How does a protein grip a surface where acidic side chains, greasy patches and exposed backbone lie side by side? Each needs a different partner, and burying a polar group without one costs energy. This is the problem that a site on inosine-5'-monophosphate dehydrogenase poses for our binder, a nanobody.

Target sequence: MYGTPHTVSDVMTTTVAAVGRRAPFKELVEMMQDWQVSAVPVIEGEGRVVGVVSEADLLPKEELRDDPSDDYRRLRPPSDLAKGEAITAGDLMSSPAVTVRADATLAEAARTMARARVKRLPVVDETGMLEGVVSRADLLKVFLRGDREIQEEVRREIVTPLFPPPDSAVELRVEDGVVTVLGRVRDTSLVPVAARLVRAVEGVVDVRFDLAAGQRAAHV

Starting nanobody: EVQVVESGGGLVQPGGSLRLSCAASGFKSSAIILDVAWYRQAPGNQHERVAIIQPVSVTDYPDSVKGRFTISRDNAKNTGYLQMNSLKSEDTAVYYCARPRPGGPFDEDNDYWGQGTQVTVSS

Folding the sequences together gives this model.
């Protein structure tokens, strides 16, 4: 348990709606509005993910980004608007889907989102079947852990085992994910190990140590 | 408006079987809601979840029904099923199907619920 990072399964949403390839453009827009989601996985068969349709996929990407004259209130398919035929999820989707596994770390998921420039990923099993969806906001939940929760974990799992009283007198402070460890310890050689362990705690942004060796005869 | 309708209840002898269905209507024709849960409530008791199925057909059951009840779904019909075998008098209850709003957890206040179907197990 000690030092085990959170995984995508800890934060992902499992109550997922999806569509098939033939879902019409108009229904995709309506579903995104009705369910307040910004992306919908495209699946086949028993749930194999073949793509994702996002709000960005519903707009022409390069032509509209720098043109202020466009009517932003009316969505248009990214392909030929003059056809008059229904455009489907299969036509619009980003494919192949960029996905993540449920046992991936939050850091791995964040890197994948950054590389693919997406805010959410389908979560799939080893055969590509949909398990859930994870968003950038879901990943940020770990950084919203309360400072008290972080302090209690760091004290219990790291500071007390490595620097036990009465041989050590350590005060912990946590503010906005920054852990400060103050006081005196018997053996300062353990500080580098403690620092690595504290940085592995979910929600920790940085760690600072202000410790002195041994127990001094003069107390401050 | 999304409507959930249970069917397949009835009177059955101990040891018998029933298959319940959970049809959803009012959804967009293209939408597939992958999660289905079944609950039951006998008079005087709190409701109890007896089956859940999640994406990739992950299922869970309480010990009271494990091995006897099987949840499944048909994505093309947007329909969930509960196969109940080896029924006991203790299984007598109203059975409800719940479907979550996509993007959120199962939430009793916000889920789509049916009106229930009566299952009675008696000799």
């Amino acid at each position: 348990m000690y030092g085990t990072p959170h995984t995508v399964s800890d934060v992902m949403t499992t109550t997922v709606a999806a569509v098939g390839r033939r879902a019409p453009f108009k229904e995709l827009v309506e579903m995104m509005q009705d369910w307040q989601v910004s992306a919908v996985p495209v699946i086949e068969g028993e749930g194999r993910v073949v793509g994702v349709v996002s709000e960005a996929d519903l707009l022409p990407k390069e032509e509209l980004r720098d043109d202020p004259s466009d009517d932003y209130r009316r969505l248009r398919p990214p392909s030929d608007l003059a056809k008059g035929e229904a455009i489907t999820a299969g036509d619009l989707m980003s494919s192949p889907a960029v996905t993540v596994r449920a046992d991936a770390t939050l850091a791995e998921a964040a890197r994948t989102m950054a590389r693919a420039r997406v805010k959410r990923l389908p979560v799939v099993d080893e055969t590509g079947m949909l398990e859930g969806v994870v968003s950038r906001a879901d990943l940020l939940k770990v950084f919203l852990r309360g400072d008290r929760e972080i302090q209690e974990e760091v004290r219990r799992e790291i500071v007390t085992p490595l620097f036990p009283p009465p041989d050590s007198a350590v005060e912990l402070r946590v503010e906005d994910g920054v852990v400060t460890v103050l006081g005196r310890v018997r053996d300062t050689s353990l500080v580098p190990v403690a620092a690595r362990l504290v940085r592995a705690v979910e929600g920790v942004v940085d760690v600072r140590f202000d410790l002195a060796a041994g127990q001094r005869a003069a107390h401050v | 408006e999304v409507q959930v309708v249970e069917s397949g209840g009835g009177l059955v002898q101990p040891g018998g079987s029933l298959r319940l269905s959970c049809a959803a209507s009012g959804f967009k024709s293209s939408a597939i809601i992958l999660d289905v849960a079944w609950y039951r409530q006998a008079p005087g008791n709190q409701h109890e979840r007896v089956a859940i199925i999640q994406p990739v057909s992950v299922t869970d059951y309480p010990d009271s029904v494990k091995g006897r009840f099987t949840i499944s779904r048909d994505n093309a019909k947007n329909t969930g099923y509960l196969q109940m075998n080896s029924l006991k008098s203790e299984d007598t209850a109203v059975y409800y199907c719940a479907r979550p709003r996509p993007g959120g957890p199962f939430d009793e206040d916000n889920d789509y619920w049916g009106q229930g179907t009566q299952v009675t197990v008696s000799s």

Nothing here has been assayed; every structure and every effect on binding is a model's prediction. Residues are numbered sequentially along each chain, not by an antibody scheme. Each trial makes replacements in the incumbent, the best design so far, within its binding loops CDR1, CDR2 and CDR3.

## Trial 1: CDR1 and CDR3

If we swap in S30Y+I32W+P100N, does the binder hold on any differently? Yes, its predicted hold is far weaker, so the starting design stays.

Originally, binder S30 hydrogen-bonds to target E27, I32 pairs backbones with target A18 while nestling against V19 and I43, and P100 rests on target T15. The variant cannot be placed reliably. Its large rings may crowd CDR1's footing, but no single replacement can be blamed.

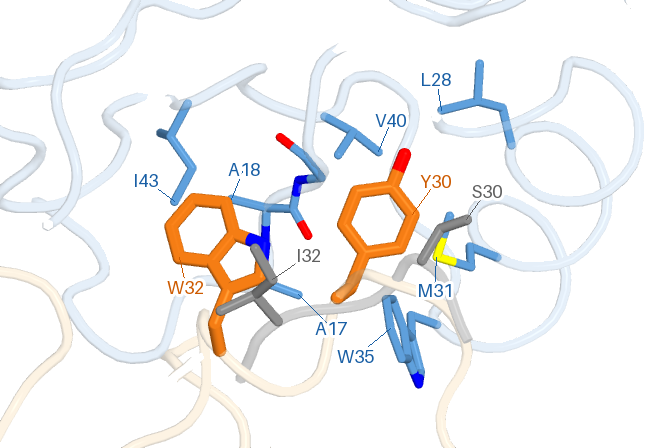
I32W and S30Y near target A18, V19, M31 and I43, with old side chains gray, new ones orange and target residues blue. The close-ups each come from a single predicted structure, whose polar contacts are dashed; a bond that most other predictions lack is treated as absent in the text.

## Trial 2: three smaller side chains

Might F27H+V56G+Y112V make this a weaker binder? Not weaker; it is predicted to be stronger, in fact, and becomes the incumbent.

Binder V56 leans on target D125, M129, L130 and E131. Glycine gives up that packing but keeps the backbone hydrogen bond to L130, perhaps with less strain. Binder positions 27 and 112 make no lasting contact before or after, though either could contribute indirectly.

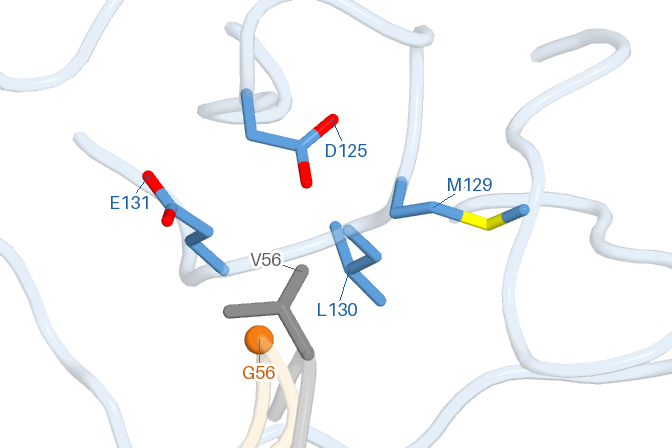
V56G beside target D125, M129, L130 and E131.

## Trial 3: two acids

What does L34D+P55E do to affinity? It sharply reduces predicted affinity, and the incumbent stands.

Binder L34, in CDR1, lies against target L130, and P55, in CDR2, against target T14 and E131. No dependable bound arrangement emerges for the variant. Plausibly, one carboxylate is a poor partner for leucine and the other is repelled by E131.

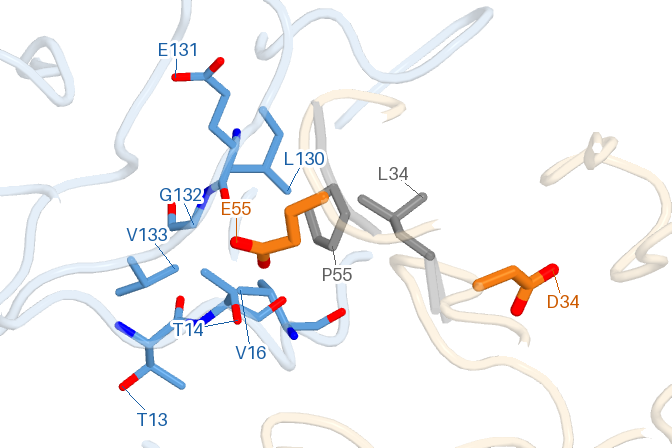
L34D and P55E near target T14, V16, L130 and E131.

## Trial 4: a CDR3 glycine

What's the binding outcome of G103I? A large predicted reduction, so glycine stays.

Binder G103 only grazes target W35, yet with isoleucine the model finds no convincing complex. Lost contact hardly explains this. The loop may need a bend that glycine allows, or lack room for a branched side chain.

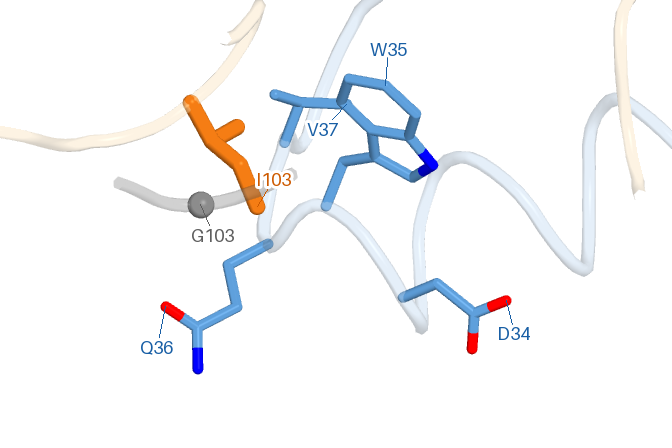
G103I near target D34, W35, Q36 and V37.

## Trial 5: CDR2 and CDR3

Does G56D+P100A weaken binding? Yes, greatly in the prediction, and neither replacement is kept.

Binder G56 bonds to the backbone of target L130, and P100 sits on target T15; where the variant would sit is uncertain. Aspartate brings negative charge near target E131, while alanine removes a ring that may stiffen CDR3. Either could be responsible.

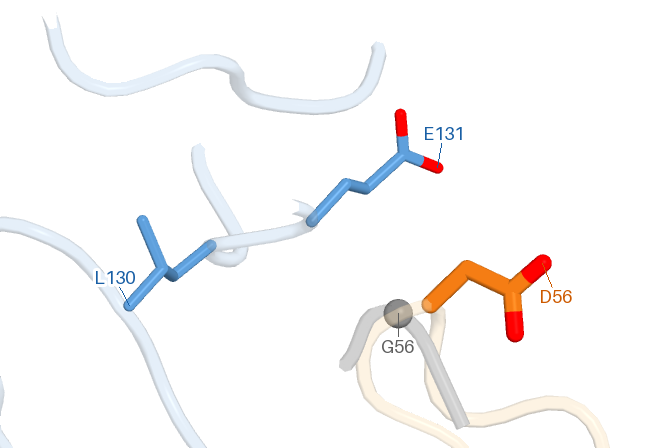
G56D beside target L130 and E131.

## Trial 6: across the loops

If we swap in A31L+G56A+P102R, does the hold change? Yes, the modelled hold loosens, and the incumbent remains.

Binder L31 reaches target A17 and W35 as well as M31, and A56 keeps the backbone bond to target L130. Binder R102 trades proline's packing against target D34 and W35 for a hydrogen bond to the D34 backbone, while binder K28 gains a salt bridge to that aspartate. Added contacts need not mean a better design; crowding or a floppier loop may outweigh them.

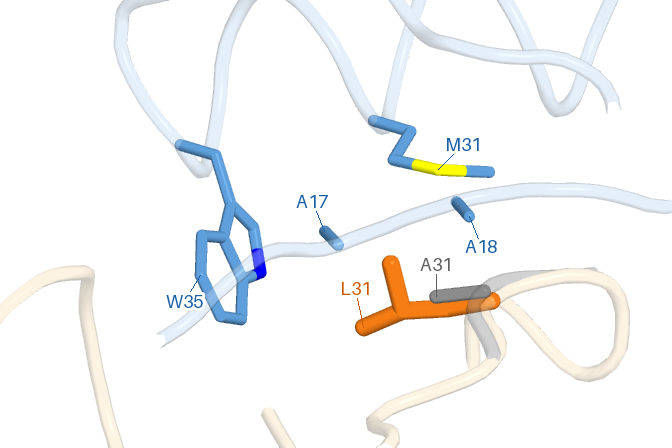
A31L among target A17, A18, M31 and W35.

## Trial 7: position 35

Might D35G make this a weaker binder? Not weaker, just about equivalent in the prediction, so the incumbent keeps D35.

This CDR1 aspartate merely brushes target T14, T15 and V16, and glycine makes no stable contact. Elsewhere, binder A31 takes over from I33 against target W35, and binder G103 gains a backbone bond to target T15. The aspartate seems dispensable.

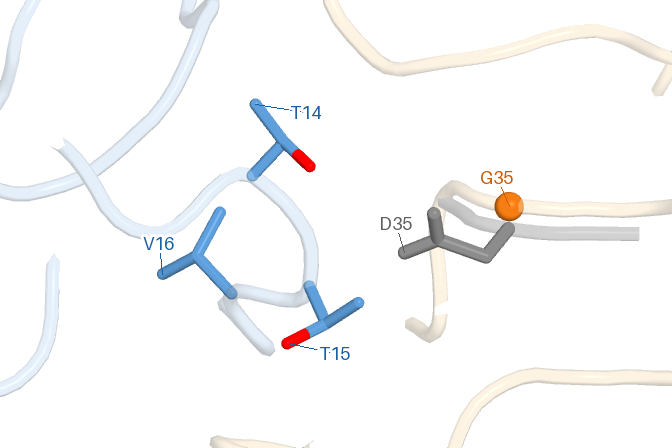
D35G near target T14, T15 and V16.

## Trial 8: position 30

What does S30M do to affinity? It reduces computed affinity, and serine stays.

Methionine still lies against target A23 and E27, but the hydrogen bonds between binder S30 and E27 disappear. New bonding from binder G103 to target T15 does not compensate. Because this replacement comes alone, it suggests that a small hydrogen-bonding residue is worth more here than nonpolar bulk.

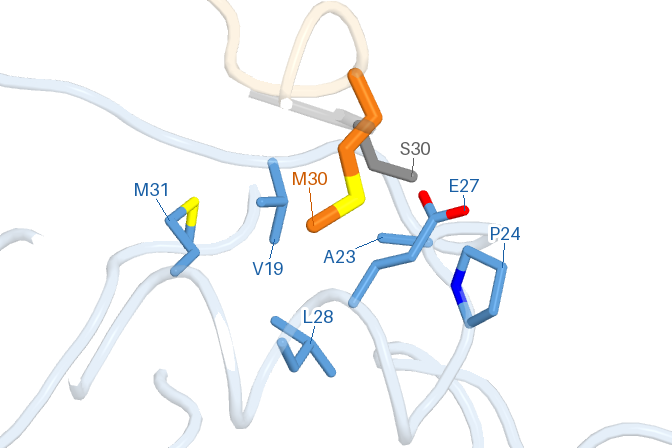
S30M near target A23, P24, E27 and M31.

## Trial 9: position 28

What's the binding outcome of K28T? A predicted improvement, which gives us a new incumbent.

Binder K28 forms a salt bridge with target E30 in the starting design, but by this stage it only skims target E27. Threonine, in turn, just brushes target D34. These faint contacts do not explain the gain, though they caution against assuming that a lysine near acids must help.

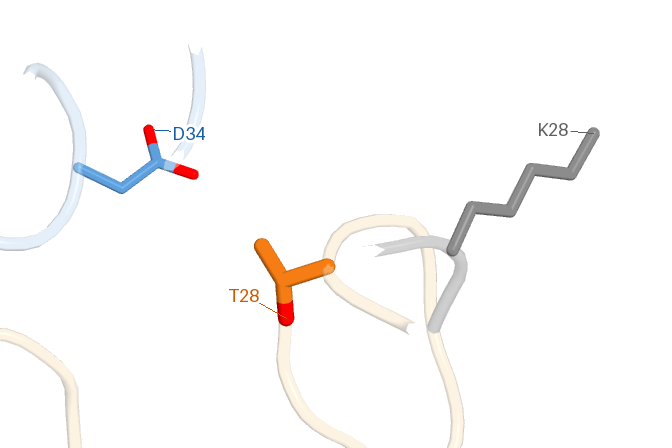
K28T beside target D34.

## Trial 10: CDR1 and CDR2

Does S30Y+I32V+G56L weaken binding? Yes, predicted binding falls steeply, and the incumbent is unchanged.

All three binder positions supply hydrogen bonds, to target E27, A18 and L130 respectively. With no trustworthy structure for the variant, we can only infer that tyrosine and leucine may be too bulky, or valine too short to fill the space by target V19 and I43.

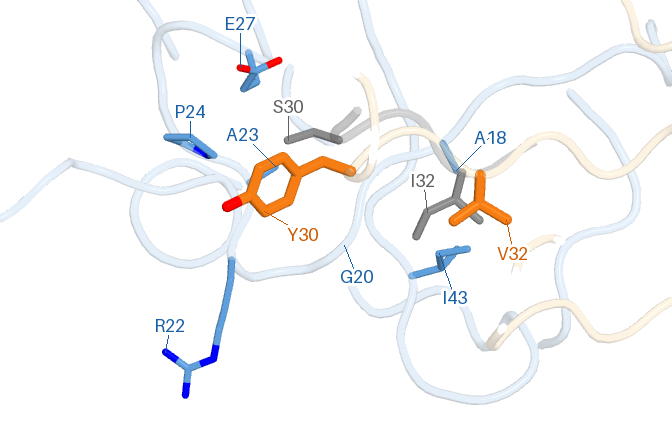
S30Y and I32V near target A18, A23, E27 and I43.

## Trial 11: positions 55, 56 and 104

If we swap in P55S+G56V+G104T, does the binder hold on differently? Yes, it is predicted to hold far less well, and is set aside.

Binder S55 keeps proline's contact with target E131 but loses T14. Binder V56 meets target M129 without the backbone bond to L130, while T104 gains a backbone hydrogen bond to target T15. Valine permits the L130 bond in the starting design, so the trouble may lie in changing both CDR2 neighbours together.

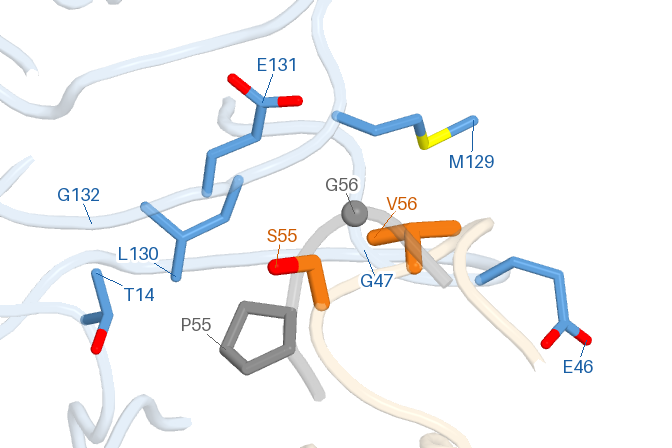
P55S and G56V near target T14, M129, L130 and E131.

## Trial 12: position 34

Might L34V make this a weaker binder? Yes, weaker by prediction, so leucine stays.

Binder L34 reaches target I43 and L130, whereas valine only grazes target V16. Both are hydrophobic, so the likely difference is shape: valine is a carbon shorter and branches closer to the backbone.

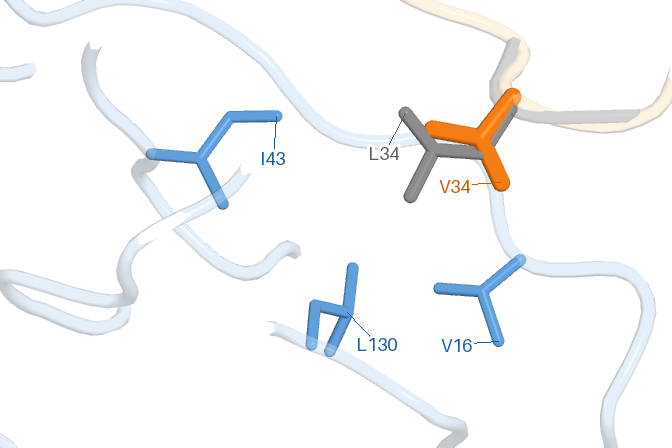
L34V among target V16, I43 and L130.

## Trial 13: positions 27 and 104

What does H27Y+G104H do to affinity? It raises predicted affinity, and both replacements carry forward.

Binder H27 scarcely meets target E30, but Y27 settles against target W35, whose broad ring suits an aromatic partner. Binder position 104 stays at the edge of target T15, and binder L34 loses its packing with target L130. The tyrosine is a tempting explanation, but it is not tested alone.

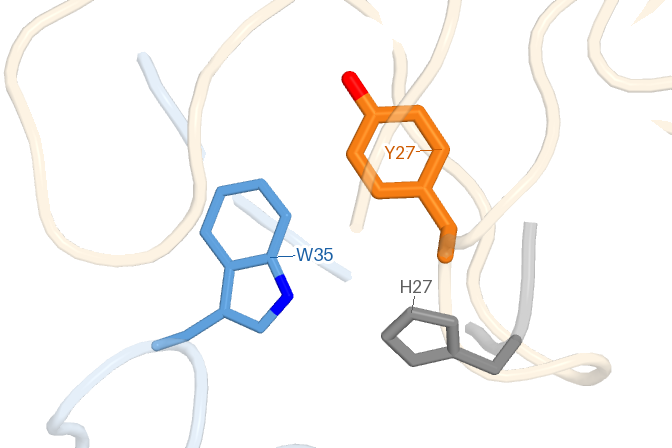
H27Y beside target W35.

## Trial 14: position 102

What's the binding outcome of P102D? A large reduction in the model, so proline stays.

Binder P102 covers target D34 and W35; aspartate retains only W35. The loss spreads along CDR3: P100 leaves target T15 and W35, and F106 loses its backbone hydrogen bond to T15. Repulsion from D34 and the missing proline ring may together shift the loop.

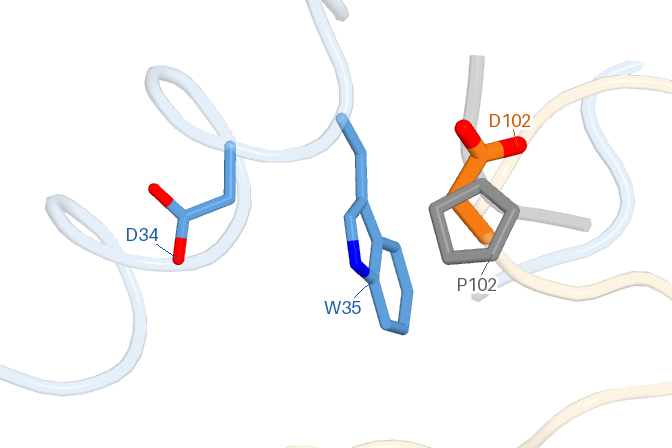
P102D beside target D34 and W35.

## Trial 15: CDR1 neighbours

Does A31F+I32V weaken binding? Yes, the predicted loss is large, and the incumbent stands.

Binder A31 tucks against target M31, right beside I32 and its backbone bond to target A18. The variant has no credible placement. Phenylalanine might push this segment away, although valine, also present in trial 10, could share the blame.

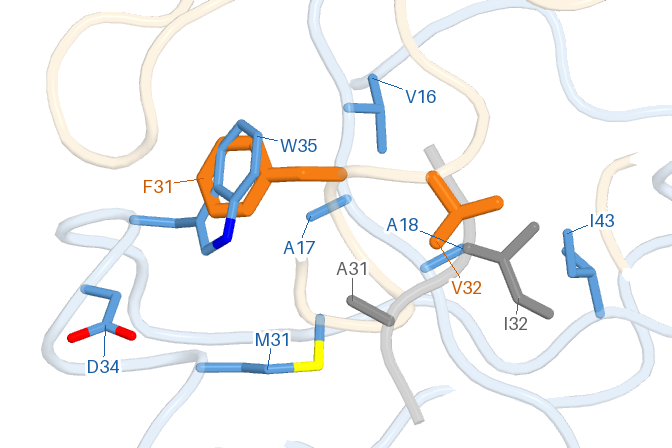
A31F and I32V near target A18, M31, W35 and I43.

## Trial 16: positions 28, 55 and 104

If we swap in T28R+P55F+H104L, does the hold change? Yes, the predicted hold weakens, and none is kept.

Binder T28 now rests on target E27 and M31; arginine keeps M31 and forms salt bridges with E30 and D34. Binder F55 exchanges target T14 for V16 and L130 while keeping E131, and position 104 remains peripheral. These attractive contacts leave the loss unexplained, though exposed salt bridges often do little more than repay the cost of shedding water.

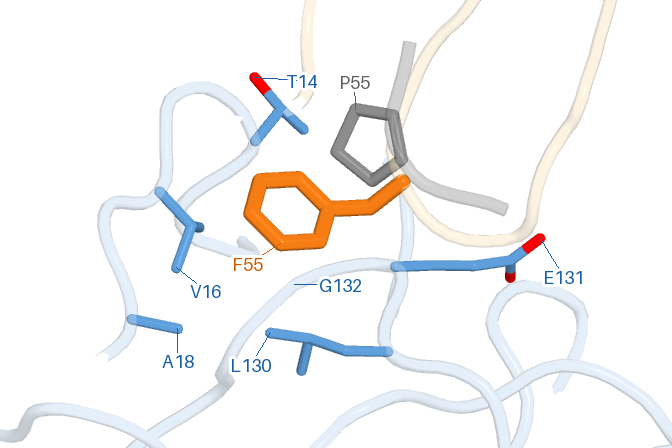
P55F near target T14, V16, L130 and E131.

## What the predictions favor

The best design comes from trial 13. It differs from the start by F27Y+K28T+V56G+G104H+Y112V and is predicted to bind far better.

Final nanobody: EVQVVESGGGLVQPGGSLRLSCAASGYTSSAIILDVAWYRQAPGNQHERVAIIQPGSVTDYPDSVKGRFTISRDNAKNTGYLQMNSLKSEDTAVYYCARPRPGHPFDEDNDVWGQGTQVTVSS

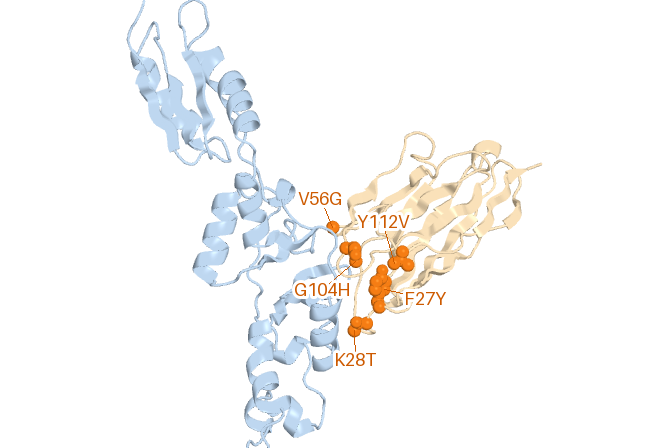
The final complex, with the target pale blue, the binder pale orange and side chains that differ from the start as orange spheres.

In CDR1, the predictions favor a small hydrogen-bonding serine at binder position 30, facing target E27, and leucine's reach at 34. Threonine does better than lysine at 28, while binder D35 seems optional. With less direct evidence, they favor a compact A31, an I32 that pairs backbones with target A18, and an aromatic Y27 against target W35.

In CDR2, the favored pair is P55 and G56, with its backbone bond to target L130, though neither is tested alone. In CDR3, it is the prolines at 100 and 102, lying against target T15, D34 and W35, followed by glycine at 103.

The predictions argue against extra bulk at binder positions 30 and 103 and an acid at 102. Combined replacements also cast doubt on bulk at 31, 32 and 56, and on acids at 34, 55 and 56. Overall, they favor a close fit that preserves backbone hydrogen bonds over larger side chains that merely add contacts.